# A helical minibinder at the edge of a phage protein's strands

The site on this phage protein posed a problem of mixed chemistry. A helix displayed isoleucine and valine beside a run of acidic side chains, while a neighbouring strand offered small residues and accessible backbone. A binder had to cover nonpolar surface here without leaving the nearby polar groups cut off from both water and a partner.

The target sequence: MIELVIKQFLDSHLSVPSFLERPAESPDRFVLLEKTGGAKSNYLPSSTFAFQSYAESMYEAAKLNEELKEAVEDMIVLDEISGIKLNSDYNYTDTTTKEYRYQAVFDINHY

The starting minibinder, 69 residues long: MSLFEFSEEERALIERAPELDVPEVYAVLNYIYRALPDYPEETQERLRAAGEIYKARYIQLKRERRAAQ

Predicted structure:
Amino acid sequence: MIELVIKQFLDSHLSVPSFLERPAESPDRFVLLEKTGGAKSNYLPSSTFAFQSYAESMYEAAKLNEELKEAVEDMIVLDEISGIKLNSDYNYTDTTTKEYRYQAVFDINHY
Amino acid sequence: MSLFEFSEEERALIERAPELDVPEVYAVLNYIYRALPDYPEETQERLRAAGEIYKARYIQLKRERRAAQ
């Protein structure tokens, strides 16, 4: 359910579409988000999300990654979200296929 | 323990919100919500109220930045 909250927010705040799974026919520029892990602690549920920013060049993917990170951080205002922390981000280009992408990994506390 | 009154520290936190910029507001928001489980329920309610003030400040600052672009 938190994945849908995040997707809905990104779709309303990004200049490109976002997806929970790779579409059969992808646009030139898009974001793919994936919940890669989760934990329940004595405090609050936590999930790790990977956001991949795809574009037509390394430069355009990096620019989209910056837009993506700002949008994710803005989710701090949502009632469902109790914390957001950038874990890491990096160039994630597939050197075999030359698929230009950046990945941003966030730890998100949510209700 | 006063269940209906903000402590001096809580009141000071609320009063600082209009003076802060995006990075400070963001840090306070993350601190408040991660710290909630460490406090009694009455304090949690007051801290959530402070959190709403900081969310409103965050939204205001972001709107001002967009308008300046």
């Amino acid at each position: 359910m938190i994945e849908l909250v995040i997707k809905q927010f990104l779709d309303s705040h990004l200049s490109v579409p976002s997806f929970l799974e790779r579409p059969a026919e992808s646009p030139d520029r898009f974001v793919l988000l994936e919940k890669t892990g989760g934990a329940k602690s004595n405090y609050l549920p936590s999930s790790t999300f990977a956001f991949q920013s795809y574009a037509e060049s390394m430069y355009e993917a990096a620019k989209l990654n910056e837009e993506l990170k700002e949008a994710v951080e803005d989710m701090i205002v949502l009632d469902e979200i109790s914390g957001i922390k950038l874990n890491s981000d990096y160039n994630y280009t597939d050197t075999t296929t030359k698929e230009y992408r950046y990945q941003a990994v966030f730890d998100i506390n949510h209700y | 323990m006063s269940l209906f009154e903000f402590s001096e520290e809580e009141r000071a936190l609320i009063e600082r919100a209009p003076e802060l910029d995006v990075p400070e507001v963001y840090a306070v928001l993350n601190y408040i919500y991660r710290a909630l489980p460490d406090y009694p329920e009455e304090t949690q309610e007051r801290l959530r109220a402070a959190g709403e003030i900081y969310k409103a400040r965050y939204i205001q600052l972001k709107r001002e930045r967009r308008a300046a672009q």

The starting design met the site with its second and third helices. The second lay against target I76 and the strand running from S82 to K85, and the third faced target I76, V77 and the surrounding carboxylates. Each round tested a variant of the running best, which at first was the starting design. Every structure, gain, loss and neutral result described here was estimated by computation rather than measured.

## The strand backbone and the acidic helix

In round 1, N30D was predicted to be unfavorable for binding the target. Binder N30, in the second helix, had formed a hydrogen bond to the backbone of target I84, and the variant could not be placed on the target with confidence. Aspartate has nearly the shape of asparagine, but it lacks the amide's hydrogen-bond donor and brings a negative charge toward an acidic site. Either difference could have mattered.

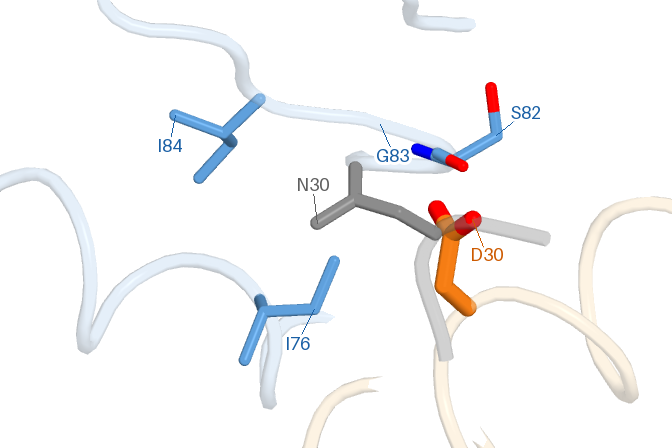
N30D beside target I76, S82, G83 and I84, with the old side chain in gray, the new one in orange and target residues in blue. Throughout, dashed lines are the polar contacts of just the one model drawn; a bond that most other predictions lack is treated as absent in the text.

Round 2 tested R66Y, which reduced predicted binding in this binder. R66, near the end of the third helix, had made a salt bridge with target D74. The tyrosine's contacts remained uncertain, but a neutral ring could not replace that charge pairing, which may have accounted for the loss.

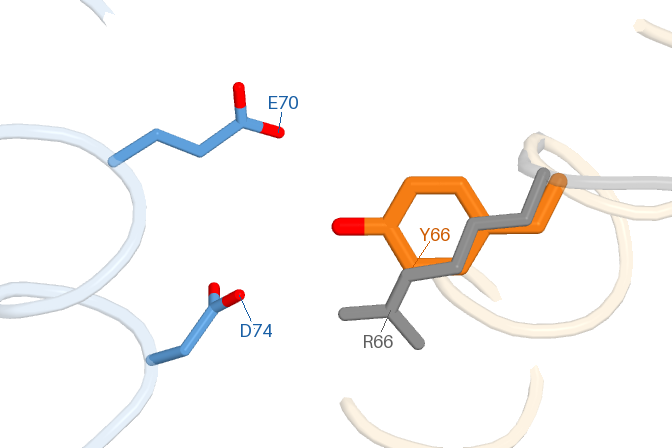
R66Y with target E70 and D74.

After N30R+P37K+K62R in round 3, modelled binding of the target deteriorated. Binder N30 had bonded to the strand backbone, P37 had rested against Y43 in a target loop, and K62 had paired with target E70 and D74. No reliable complex emerged. Extra positive charge was evidently not enough to suit this acidic site, although the cost could not be assigned to any one mutation.

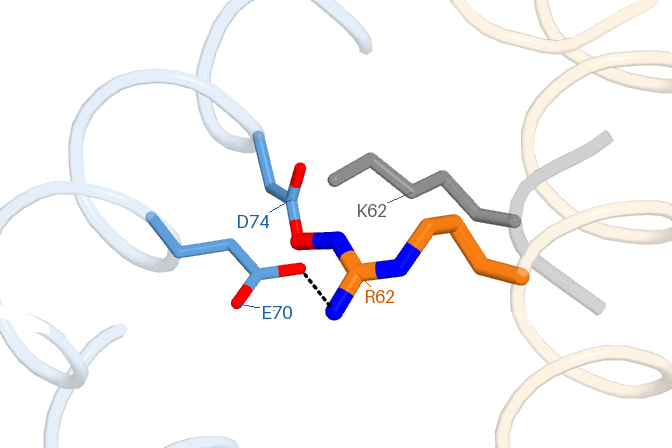
K62R, one of the round's mutations, with target E70 and D74.

## The nonpolar patch and its border

Y58H, in round 4, had an unfavorable computed effect on binding. From the binder's third helix, Y58 had lain across target D74, I76 and V77 while hydrogen-bonding to D74. Tyrosine suits such a boundary because its ring covers aliphatic side chains and its hydroxyl can donate to a carboxylate. The shorter, more polar histidine probably could not do both, though its placement was too uncertain to show this.

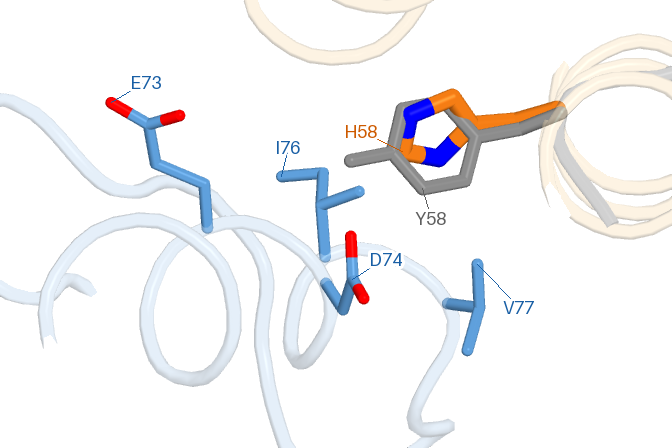
Y58H superimposed on the earlier design's pose, near target D74, I76 and V77.

In round 5, N30M+R34Y+Y58N sharply reduced the binder's predicted affinity. The replaced residues had hydrogen-bonded to the target's I84 backbone, N109 and D74, respectively, and the variant had no dependable binding mode. Methionine lacked the amide at position 30 and asparagine lacked the ring at position 58, so several losses may have compounded.

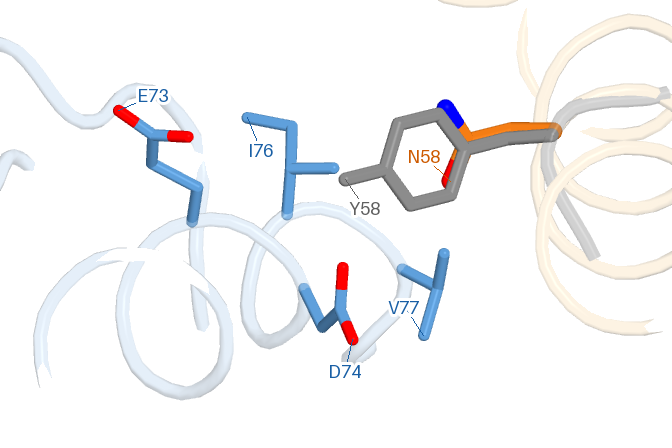
Y58N overlaid on the earlier design's pose, with target E73, D74, I76 and V77.

Predicted binding also weakened after Y33N in round 6. The ring of binder Y33, in the second helix, had leaned on target S82. The new arrangement was unresolved, but a small amide would be expected to cover less of the strand than a broad aromatic face. The starting design remained the running best.

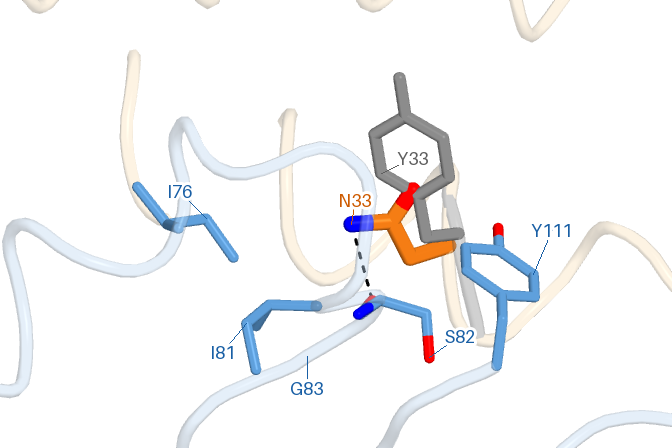
Y33N among target I76, I81, S82, G83 and Y111.

## Along the strands and across to the helix

Round 7 brought R34T, which was favorable for predicted binding. Binder R34 had reached from the second helix to hydrogen-bond with target N109, whereas threonine only grazed target L44, S82, G83 and N109. The contacts alone did not explain the gain. One possibility was that immobilizing and partly dehydrating a long, charged side chain cost more than its hydrogen bond returned. R34T was carried forward as the running best.

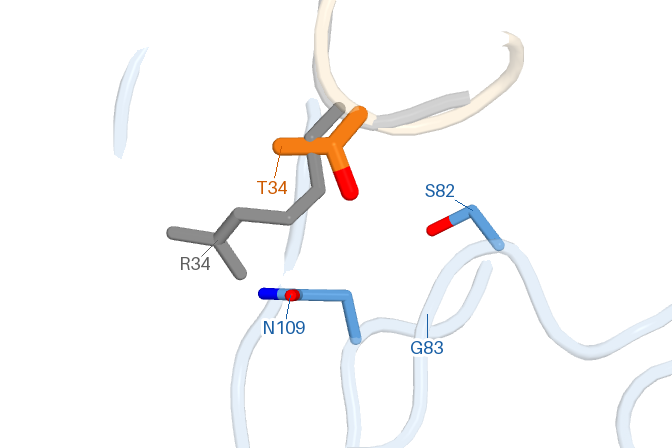
R34T with target S82, G83 and N109.

In this binder, N30H greatly reduced computed binding in round 8. N30 had been sitting against target G83 as well as bonding to the backbone of target I84, and the histidine variant found no convincing fit. Histidine can donate a hydrogen bond, so the result suggested that the size and reach of the donor also mattered. A backbone partner has little freedom to move toward a misplaced side chain.

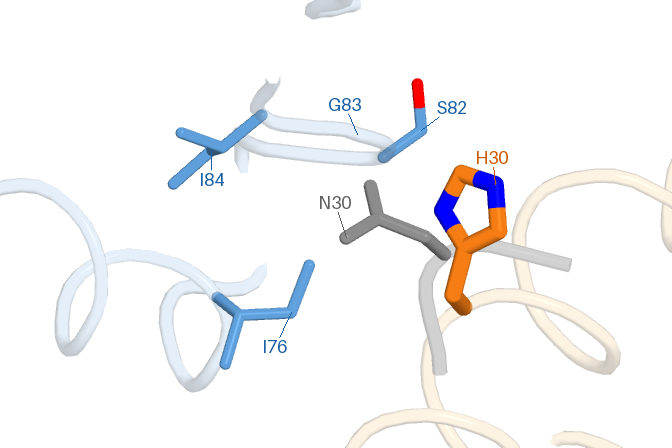
N30H near target I76, S82, G83 and I84.

Modelled binding deteriorated steeply after N30T+T34N+Y58W in round 9. These mutations shortened the side chain that had bonded to target I84, altered the light contact near target N109, and replaced the phenol that had engaged target D74 with a larger indole. Without a trustworthy structure of the complex or separate tests, their contributions could not be told apart.

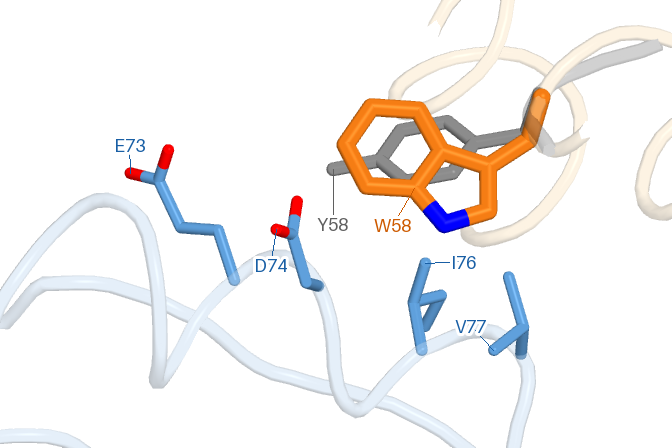
Y58W placed on the earlier design's pose, beside target D74, I76 and V77.

Round 10 repeated Y58H, now alongside T34, and the prediction was strongly unfavorable. Binder Y58 had retained its hydrogen bond to target D74 and its cover over target I76 and V77, and histidine again left the binding mode in doubt. A loss in two backgrounds strengthened the inference that a polar aromatic ring was not in itself sufficient here.

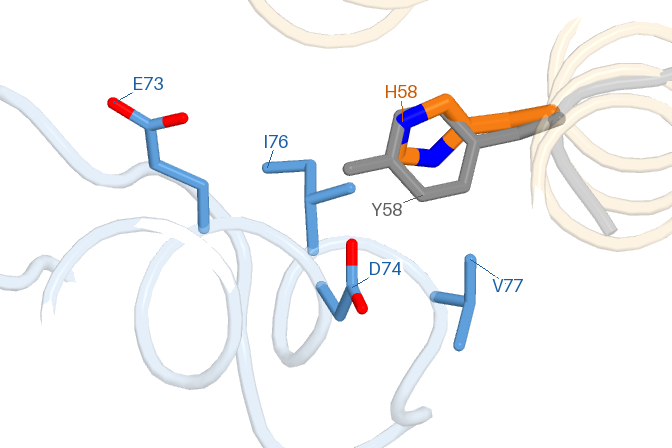
Y58H superimposed on the earlier design's pose, with target E73, D74, I76 and V77.

In round 11, Y26R+K55F+Y58K cut this binder's predicted affinity severely. Binder Y26 had covered target E73 and I76 and hydrogen-bonded to the I84 backbone, while binder K55 had lain along target V77 and paired with D79. The variant could not be positioned reliably. Exchanging both tyrosines for flexible cations may have sacrificed packing, and phenylalanine could not preserve the salt bridge, but none of these effects was isolated.

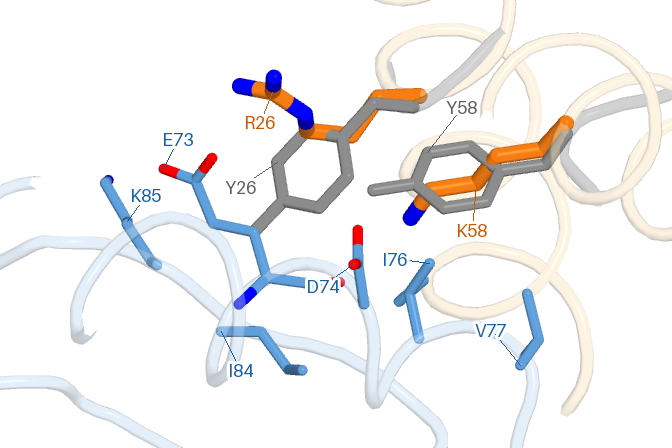
Y58K and Y26R overlaid on the earlier design's pose, with target E73, D74, I76, V77, I84 and K85.

Computed binding of the target fell far below that of the running best after N30Y in round 12. Asparagine had fitted against target G83 while bonding to the I84 backbone; for tyrosine, no credible arrangement was obtained. Glycine lets a partner approach a strand closely, and a bulky ring plausibly obstructed that approach. Together with the aspartate and histidine results, this pointed to a need for a compact, neutral amide.

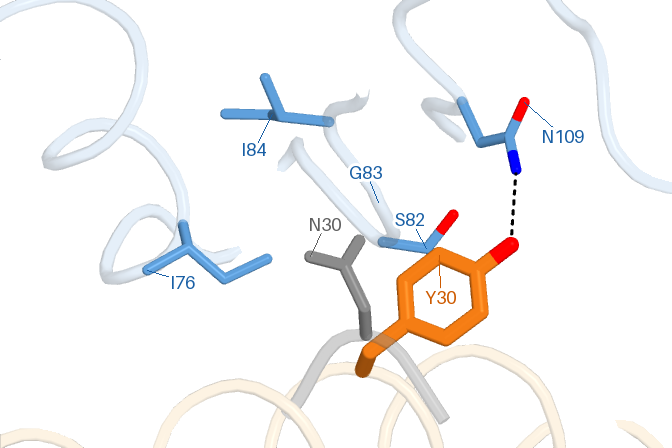
N30Y among target I76, S82, G83, I84 and N109.

## In and around the contact helices

Y31L, in round 13, was predicted to favor binding. Neither tyrosine nor leucine at this position in the binder's second helix made a persistent contact with the target, so direct interactions offered no explanation. Leucine forms helices readily and may have steadied the segment carrying N30 and T34. In the resulting model, binder T34 rested on target L44, and binder Y26 also packed against target I84. The running best now carried Y31L+R34T.

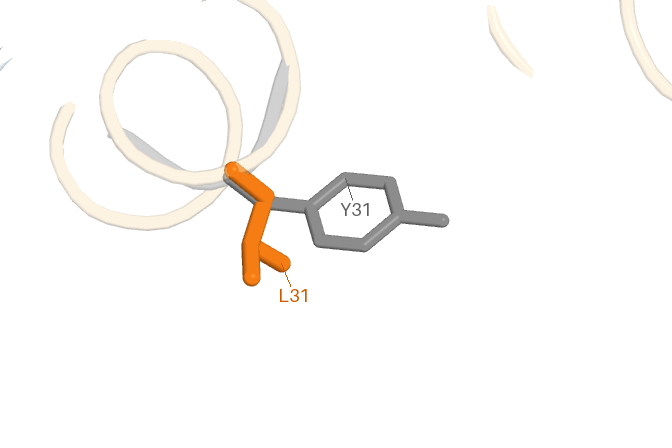
Y31L, with no target residue near enough to be drawn.

In this binder, Y26H+Y58W+A68Q markedly reduced predicted binding in round 14. The two tyrosines had both touched target I76, with Y26 bonding to the target's I84 backbone and Y58 to its D74. Binder A68 had made no lasting contact. The variant's interface could not be defined, and although the tyrosine replacements seemed the likelier cause, the combination did not establish that.

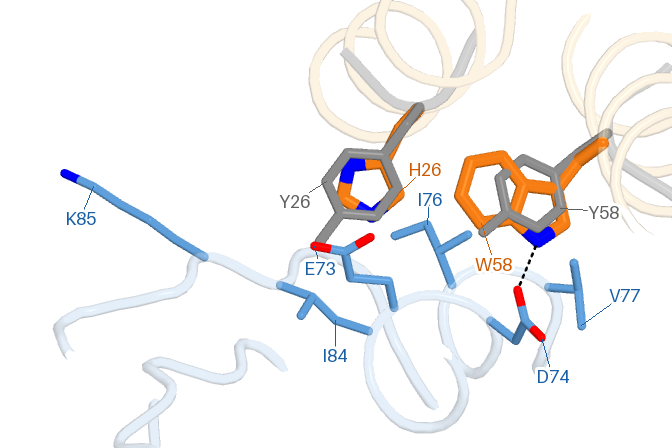
Y58W and Y26H with target E73, D74, I76, V77, I84 and K85.

Modelled binding declined after T34R in round 15. The restored arginine kept the contact that threonine had made with target L44 and regained the hydrogen bond to target N109. It thus looked better connected yet fared worse, in agreement with round 7. A hydrogen bond at a protein surface competes with water, and this one may not have repaid the cost of confining the arginine.

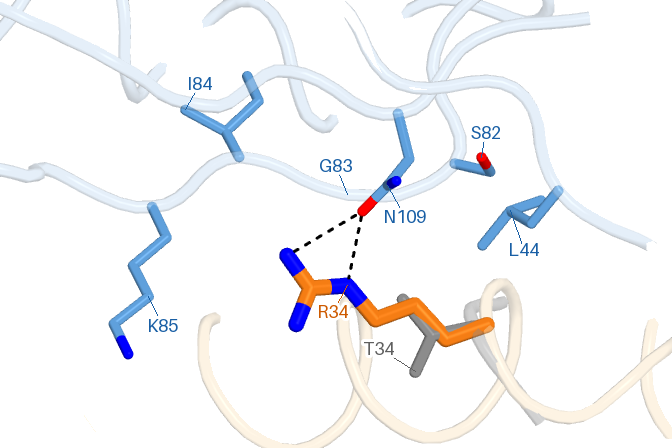
T34R beside target L44, N109 and the strand from S82 to K85.

Round 16 combined E52Y+K55M+K62N, with a highly unfavorable effect on computed binding. Binder E52 had sat near the like charge of target D79, while binder K55 had formed a salt bridge with D79 and binder K62 with target E70 and D74. No well-defined complex resulted. Any relief from removing the glutamate was perhaps outweighed by neutralizing both lysines, but the effect of E52Y alone remained unknown.

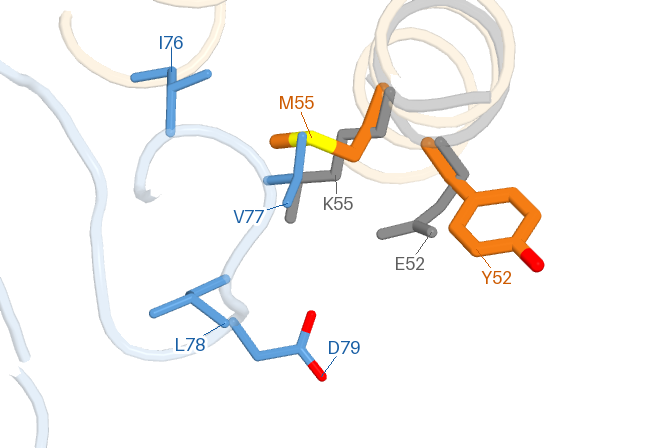
K55M and E52Y laid onto the earlier design's pose, with target I76, V77, L78 and D79.

## The periphery of the interface

In round 17, P23D reduced this binder's predicted affinity. Position 23, early in the second helix, made no consistent contact with the target as either proline or aspartate. Farther along that helix, however, binder T34 lost its packing against target L44. Removing the rigid proline may have shifted the helix, or the added negative charge may have been unwelcome near an acidic target.

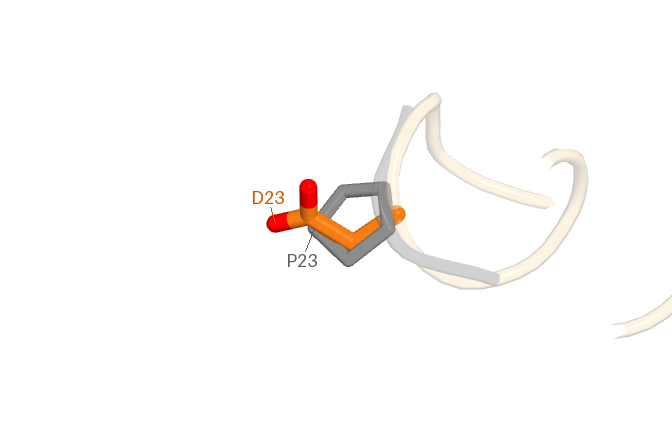
P23D, with no target residue close enough to appear.

Predicted binding of the target remained comparable after R65N in round 18. Neither side chain at this third-helix position engaged the target steadily. A contact between binder P37 and target L44 disappeared with little apparent consequence. Not every positive charge on this helix seemed to be needed, but the mutation offered no clear advantage and was not carried forward.

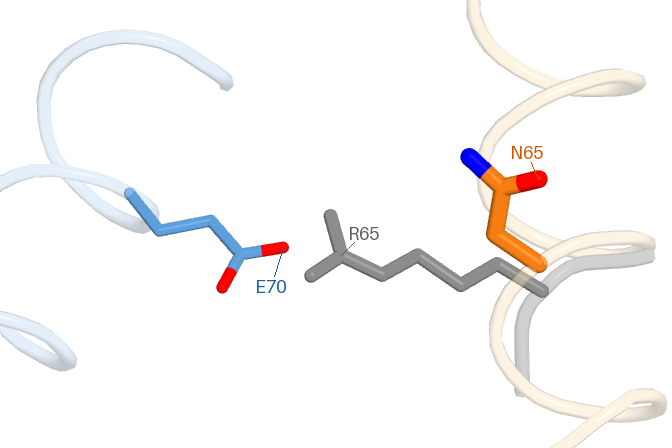
R65N with target E70.

F4S+R16A+A50I, in round 19, was favorable for modelled binding. The mutations lay in a binder loop, the first helix and the third helix, respectively, and none of these positions held a stable target contact before or after. Binder P37 again lost its contact with target L44, so the interface did not account for the gain. An effect on the binder's own fold was possible, and no single mutation could be credited. All three entered the running best.

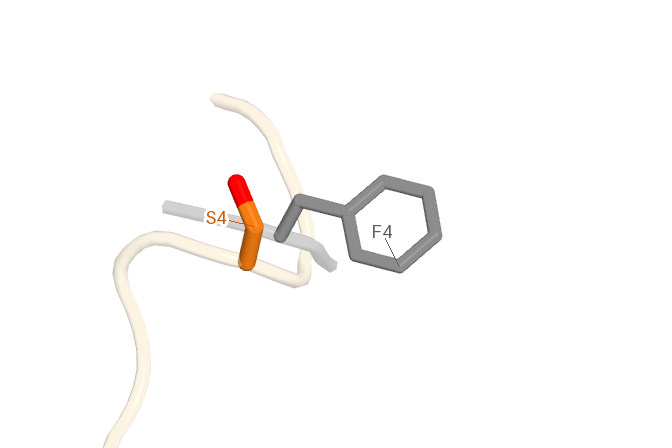
F4S, one of the round's mutations, with no target residue within drawing range.

## The interface as a whole

The best design overall carried F4S+R16A+Y31L+R34T+A50I. It was predicted to bind far better than the starting design, and its interface was modelled with confidence. Of its mutated residues, only T34 made steady contact with the target.

Its sequence: MSLSEFSEEERALIEAAPELDVPEVYAVLNLIYTALPDYPEETQERLRAIGEIYKARYIQLKRERRAAQ

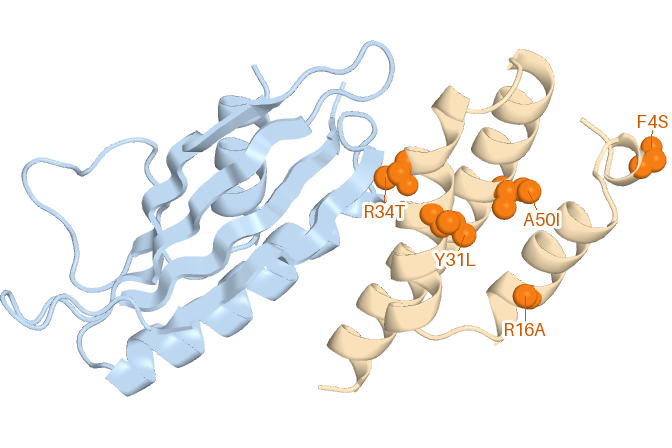
The whole final complex, with the target in pale blue, the binder in pale orange and the side chains that differ from the start as orange spheres.

The predictions favored a binder centred on Y26, N30 and Y58. Asparagine at position 30 supplied a compact amide for the backbone of target I84. The tyrosines each combined packing with a hydrogen bond, Y26 to that same backbone and Y58 to target D74, although Y26 was only ever changed in combination. Around them, binder L29 and I59, which were never varied, gave aliphatic cover to target I76 and V77. The ring of binder Y33 covered target S82, and binder P37 met target Y43. At position 34, against target L44, the small threonine was preferred to arginine.

At the acidic rim, the favored design kept lysines at 55 and 62, paired with target D79 and with target E70 and D74, and it tolerated binder E52 near D79. Arginine was preferred to tyrosine at position 66, though its salt bridge did not persist in the final model. Away from direct contact, the predictions favored leucine at 31, proline over aspartate at 23, and S4, A16 and I50 as a group. They weighed against an acid or a ring at position 30, histidine at 58, asparagine at 33, and combinations that removed the central tyrosines or both rim lysines.